# Reading mutations in a minibinder against RsfS

The surface that this binder covers on the ribosomal silencing factor RsfS spans strands bearing acidic side chains and a tryptophan, neighbouring loops, and a helical stretch rich in aromatic residues and lysines. The 76-residue minibinder meets it mainly through its second and third helices.

Target sequence: MQERIERIIKILDAKKAEAIEAIDMSGREYIAKCVIIATTMGERHAYSLTDDLKEGLKDEGEQFLGIESSGDWVVIDLGDILIHLMSAQYRAKYNIEEFLSKLKEVKA

Starting binder: SNKMSEEEARRAILDFKIEAGLSDSDYFPLKVIVYVFFRGGRNPKIAELLIDFLGSVIEDPELRKAFIKLAKKILN

Co-folded model of the target and the binder:
Amino acid sequence: MQERIERIIKILDAKKAEAIEAIDMSGREYIAKCVIIATTMGERHAYSLTDDLKEGLKDEGEQFLGIESSGDWVVIDLGDILIHLMSAQYRAKYNIEEFLSKLKEVKA
Amino acid sequence: SNKMSEEEARRAILDFKIEAGLSDSDYFPLKVIVYVFFRGGRNPKIAELLIDFLGSVIEDPELRKAFIKLAKKILN
């Protein structure tokens, strides 16, 4: 798990994603054990990061179970890791960290 | 009980987007919520938090009311 998280963060950081956070959700009743959130400069940057993740992880045994995207917001599902790529505007408006914090207060 | 499938839910939010004239940016949170809910096995506690979250981030009162009504129907 930790090596996978570090690999993902390295890919995002190398491509200039900002404010990269990994939120531990282990022991919670959520779809993922870890949620990674990164700020992008916009749609092109988010899609470029998505392509870099696909390329950088394809030989590491990762399965891309789903990708949901619209403009400045991309959600990537690796099963036990969920990745949000968001513009600063969307990240502030749809505060995923706050949602996950509330979920952590509700123990399984 | 008459619970929606994921396919029916995705159609319902698309129909809502069209009828309400939503931009893609106002529509996408509904797609994420549906994805998370069904990936999570229809967990009612997750559903409650998702509805609460949606209500807290939508500022237009008429849109918020419509979204919450739709979300309660889908996530029940």
């Amino acid at each position: 798990m930790q090596e996978r998280i570090e690999r993902i963060i390295k890919i995002l950081d190398a491509k200039k994603a900002e404010a990269i956070e990994a939120i531990d959700m282990s022991g919670r009743e959520y779809i993922a054990k870890c949620v990674i959130i990164a700020t992008t400069m916009g749609e092109r940057h988010a899609y470029s990061l998505t392509d870099d993740l696909k390329e950088g992880l394809k030989d590491e045994g990762e399965q891309f179970l789903g990708i949901e995207s619209s403009g400045d917001w991309v959600v990537i599902d690796l099963g036990d890791i969920l990745i949000h790529l968001m513009s600063a505007q969307y990240r502030a408006k749809y505060n995923i960290e706050e949602f996950l914090s509330k979920l952590k207060e509700v123990k399984a | 009980s008459n619970k929606m499938s994921e396919e029916e839910a995705r159609r319902a939010i698309l129909d809502f987007k069209i009828e309400a004239g939503l931009s893609d940016s106002d529509y996408f949170p509904l797609k994420v919520i549906v994805y998370v809910f069904f990936r999570g096995g229809r967990n009612p506690k997750i559903a409650e938090l998702l509805i609460d979250f949606l209500g807290s981030v939508i500022e237009d009162p008429e849109l918020r009311k419509a979204f919450i009504k739709l979300a309660k129907k889908i996530l029940n």

All structures and binding effects here, however plausible, are computed predictions rather than measurements. Each variant is made from the baseline, the best design so far, and compared with it.

## Variant 1: Y to N at position 35, N to R at position 43

What follows from shrinking a helix 2 aromatic while adding charge to a loop?

Prediction: The variant ranks far lower and is set aside. In the baseline, binder Y35 lies against target E68 and D77 and hydrogen-bonds to D77, while binder N43 hydrogen-bonds to target E29. The variant cannot be placed reliably on the target, so its contacts are unknown, and neither mutation can be blamed alone.

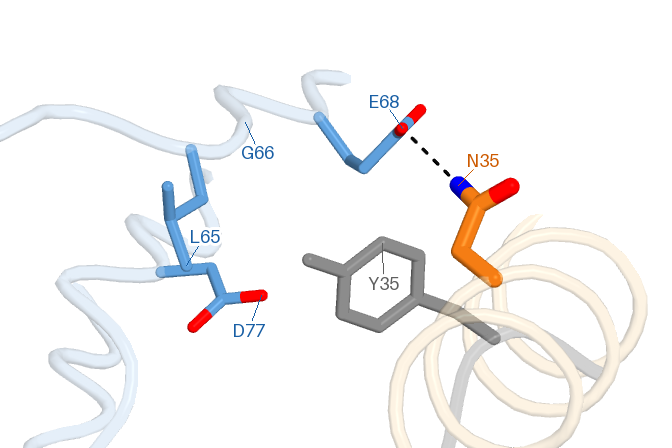
Y to N at position 35, with the old side chain gray, the new one orange, and target L65, G66, E68 and D77 blue. Dashes in these pictures mark polar contacts in a single prediction; a bond that most other predictions lack is treated as absent in the text.

## Variant 2: V to K at position 32

How does a lysine fare in place of this helix 2 valine?

Prediction: The ranking is about the same, and the baseline stays. Binder V32 touches target W73. Lysine also reaches target E68 and V75 and hydrogen-bonds to S70 and the W73 backbone. Burying its charge may offset these added contacts.

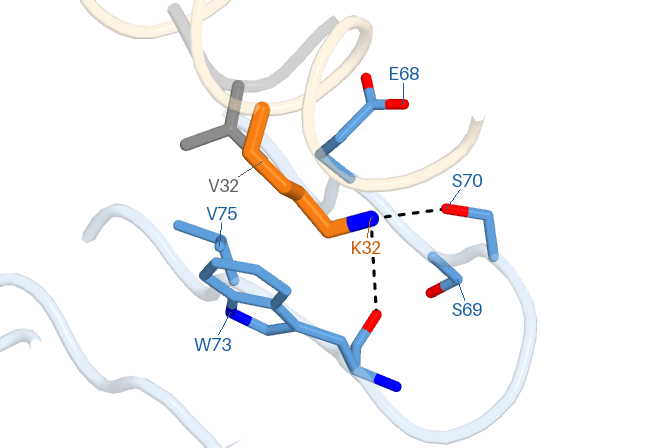
V to K at position 32, beside target E68, S70, W73 and V75.

## Variant 3: D to N at position 24, F to H at position 53

What happens when helix 2 loses a negative charge and a helix 3 ring turns polar?

Prediction: The modelled interaction gets much stronger, and both mutations enter the baseline. Binder F53 rests against target Y94, N95 and F99. Histidine keeps the F99 contact, adds E98, and hydrogen-bonds to K102 and the backbones of Y94 and N95. Binder residue 24 only grazes the target before and after. A ring that satisfies polar partners is a plausible explanation, although the two mutations are not tested separately.

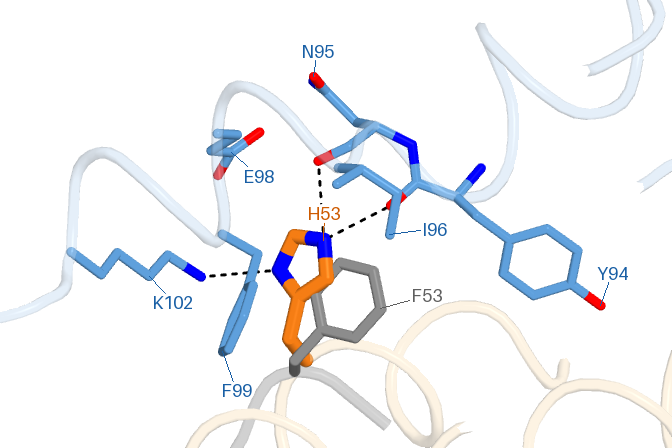
F to H at position 53, among target Y94, N95, E98, F99 and K102.

## Variant 4: S to V at position 25, V to F at position 57

What does extra hydrophobic bulk on helices 2 and 3 do?

Prediction: This is a poorer predicted binder, so neither mutation is kept. In the current baseline, binder S25 hydrogen-bonds to target K93 and Y94, whereas valine finds no lasting contact. Binder F57 touches target K93 and Y94 just as V57 does, and binder K31 loses its salt bridge to target E68. This pair alone cannot show which mutation is responsible.

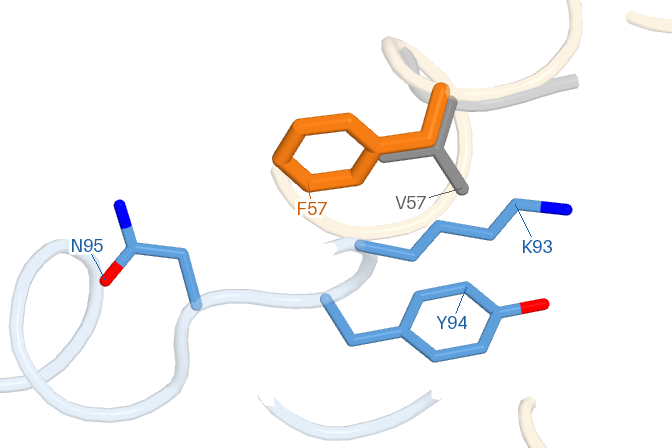
V to F at position 57, near target K93, Y94 and N95.

## Variant 5: V to A at position 57

Does trimming this helix 3 side chain matter?

Prediction: Expected binding is essentially unchanged, and valine stays. Alanine still reaches target K93 and Y94, suggesting that valine's extra methyl groups contribute little.

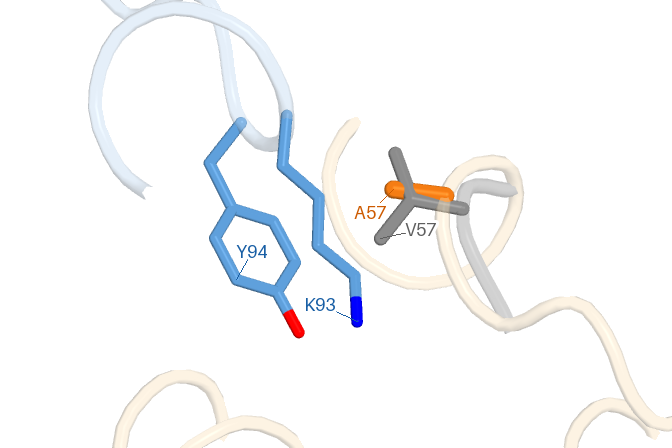
V to A at position 57, beside target K93 and Y94.

## Variant 6: Y to T at position 35, H to N at position 53

How do small polar residues compare with the rings on helices 2 and 3?

Prediction: The variant is expected to be a much weaker binder and is dropped. Baseline Y35 contacts target G66, E68 and D77, while binder H53 hydrogen-bonds to target Y94, N95 and K102. No dependable bound arrangement emerges for the variant. The shorter side chains may fail to reach these partners, but their separate effects are unknown.

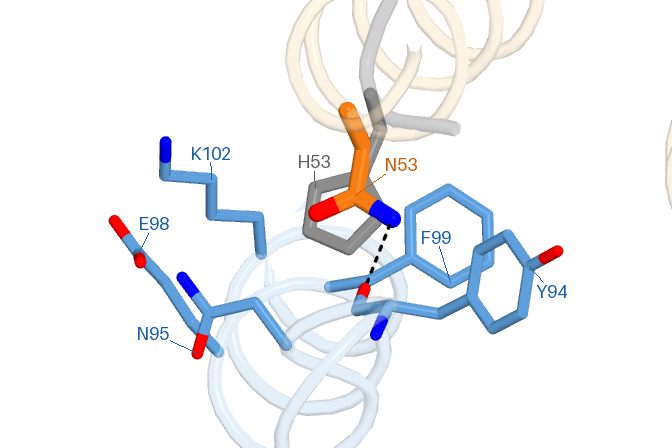
H to N at position 53, with target Y94, N95, E98, F99 and K102.

## Variant 7: Y to F at position 35, L to I at position 50

What comes of removing a hydroxyl on helix 2 and moving a side-chain branch on helix 3?

Prediction: The design ranks far lower, leaving the baseline in place. Binder F35 touches target I31, D77 and L82, but lacks tyrosine's hydrogen bond to D77 and its contacts with G66 and E68. Binder residue 50 meets target F99 either way. The lost hydroxyl is the likelier cause, though isoleucine, which suits helices less well than leucine, may contribute.

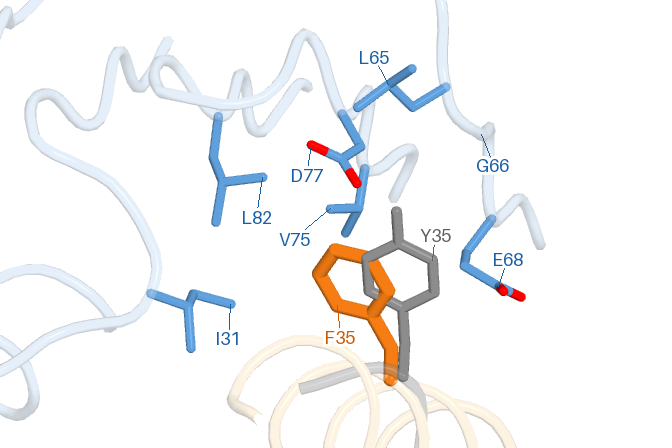
Y to F at position 35, among target I31, G66, E68, D77 and L82.

## Variant 8: R to Y at position 10

How does tyrosine compare with arginine on helix 1?

Prediction: The modelled interaction gets weaker, so arginine remains. Binder R10 forms a salt bridge with target E68. Tyrosine hydrogen-bonds to the same carboxylate, but a neutral donor apparently cannot replace the attraction between opposite charges.

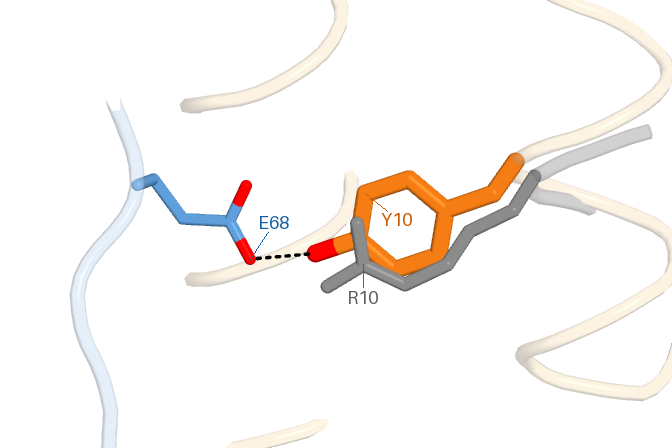
R to Y at position 10, facing target E68.

## Variant 9: S to A at position 25

What is this helix 2 hydroxyl worth?

Prediction: The variant ranks about level with the baseline, which keeps serine. Alanine gives up the hydrogen bonds to target K93 and Y94 and settles against target Y90. Those bonds may add little in competition with water, or the new contact may compensate.

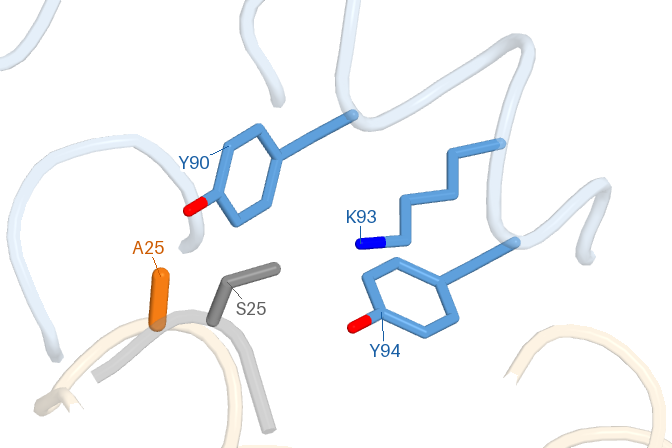
S to A at position 25, near target Y90, K93 and Y94.

## Variant 10: R to F at position 10

What if this helix 1 position carries a nonpolar ring?

Prediction: The result is a poorer predicted binder and is not kept. The salt bridge to target E68 gives way to a glancing contact. Both aromatic replacements fall short of arginine, which points to the positive charge as the useful feature.

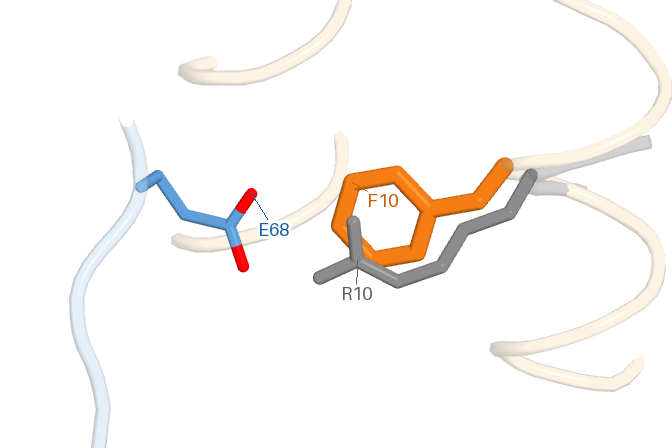
R to F at position 10, beside target E68.

## Variant 11: F to H at position 28

What does a polar ring do at this helix 2 site?

Prediction: It ranks lower, and the baseline holds. Binder F28 lies across target E68, S69, S70, W73 and V75. Histidine keeps S70 and W73, adds Y90 and hydrogen-bonds to the S70 backbone, but leaves E68, S69 and V75. Nonpolar coverage of these strands seems more valuable than the new bond.

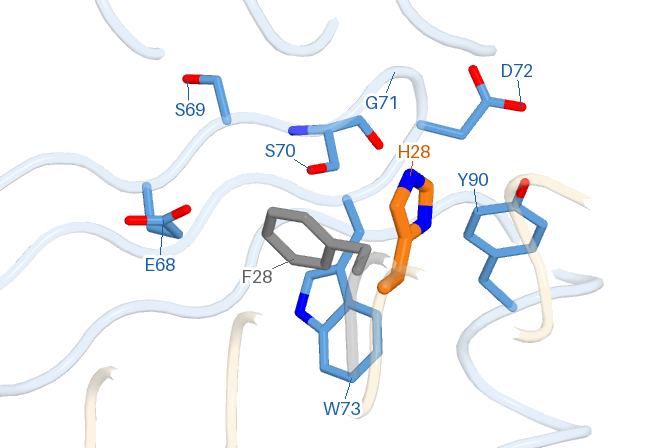
F to H at position 28, with target E68, S69, S70, W73 and Y90.

## Variant 12: P to M at position 29, V to W at position 36

How does the interface respond to two larger side chains on helix 2?

Prediction: A much weaker binder is expected, and both mutations are discarded. Binder M29 adds target W73 to proline's contact with Y94. Binder W36 extends beyond valine's partner, target I31, to I96, F99 and L100. Meanwhile, binder R10 and Y35 both lose hold of target E68. The added bulk may shift the binder, though neither mutation is isolated.

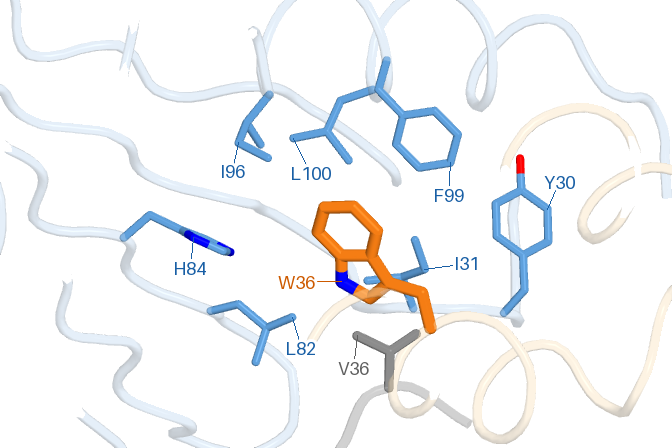
V to W at position 36, among target I31, I96, F99 and L100.

## Variant 13: F to M at position 28

What happens when a flexible nonpolar chain replaces this helix 2 ring?

Prediction: The variant ranks higher and becomes the baseline. Methionine touches the same target residues, E68, S69, S70, W73 and V75, so its partners alone do not explain the gain. Nearby, binder N24, S25 and D26 gain hydrogen bonds to target S70, D72 and Y94, respectively. Methionine's flexibility may let this end of the helix sit more snugly.

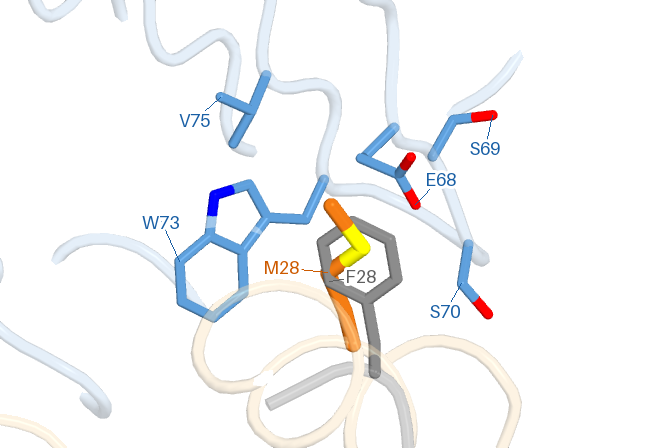
F to M at position 28, against target E68, S69, S70, W73 and V75.

## Variant 14: V to L at position 36

Does one more carbon matter here on helix 2?

Prediction: The modelled interaction is about as strong as before, and valine is retained. Both residues touch target I31. Binder R39 loses its hydrogen bond to the I31 backbone and binder I46 parts from target E29, with no evident net cost.

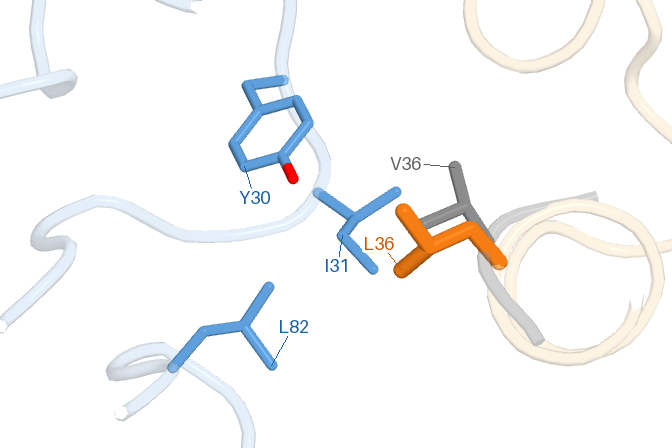
V to L at position 36, near target Y30, I31 and L82.

## Variant 15: D to F at position 26, V to W at position 57

What is the effect of adding an aromatic ring to each of helices 2 and 3?

Prediction: This is a far poorer predicted binder, and the baseline stands. Binder D26 forms a salt bridge with target K93 and a hydrogen bond with Y94, while phenylalanine has no stable partner. Binder W57 keeps valine's contacts with those residues and hydrogen-bonds to the K93 backbone. Losing aspartate's interactions may explain the drop, but so may tryptophan's bulk.

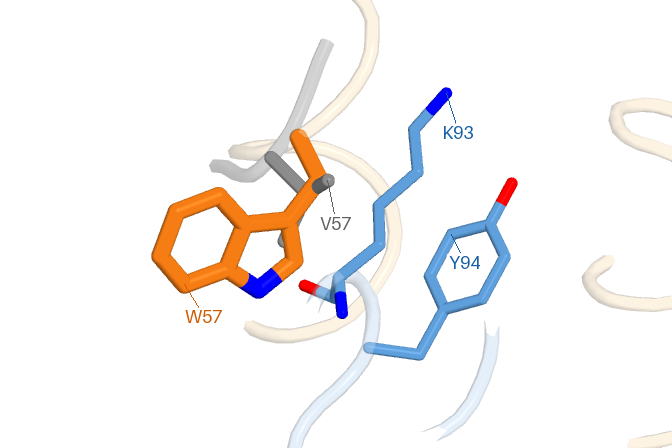
V to W at position 57, beside target K93 and Y94.

## Variant 16: V to F at position 57

What does this helix 3 mutation do alone?

Prediction: The ranking hardly moves, and valine stays. Either side chain contacts target K93 and Y94. This suggests that valine at position 25 is the liability in variant 4, although the baselines differ. Since alanine is tolerated there, valine's branched shape is a likelier cause than the missing hydrogen bonds.

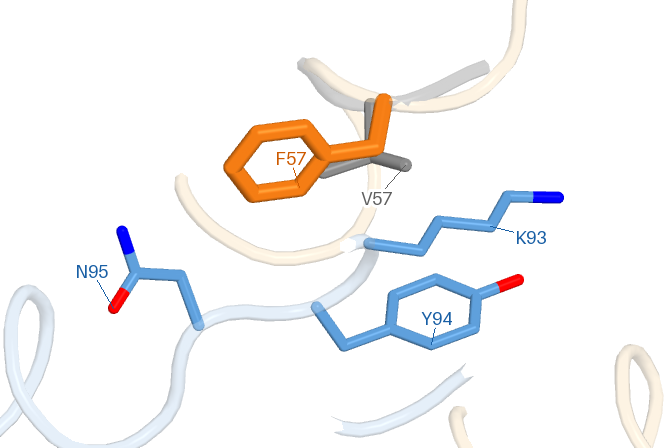
V to F at position 57, with target K93, Y94 and N95.

## The resulting design

Variant 13 is the best overall and ranks far higher than the start, with a confidently modelled interface. It carries D to N at position 24, F to M at position 28 and F to H at position 53.

Final binder: SNKMSEEEARRAILDFKIEAGLSNSDYMPLKVIVYVFFRGGRNPKIAELLIDHLGSVIEDPELRKAFIKLAKKILN

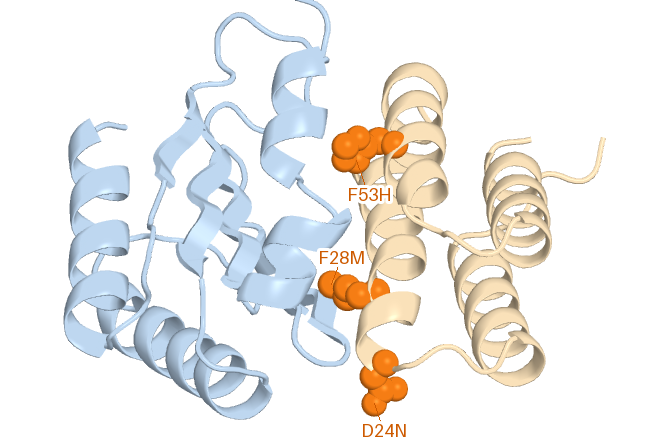
The final complex, with the target pale blue, the binder pale orange and the side chains that differ from the start as orange spheres.

## What RsfS wants from a binder

Along the target's acidic strands, the predictions favor a positive charge at binder position 10 for target E68 and, judging from paired mutations, tyrosine at position 35 for target D77. Binder K31 and R39 add salt bridges to these acids, though neither is varied. Position 28 does best with flexible, nonpolar methionine over target W73 and V75. Near the target's helical stretch, the favored design has a hydrogen-bonding histidine at position 53 and aspartate at position 26, each tested only alongside another mutation.

Binder positions 25, 32, 36 and 57 tolerate some substitutions without predicted gain. The predictions argue against aromatics at position 10, histidine at position 28, and paired bulky replacements at positions 29 and 36 or 26 and 57. They favor preserving well-matched charges and close nonpolar fit over simply touching more of the target.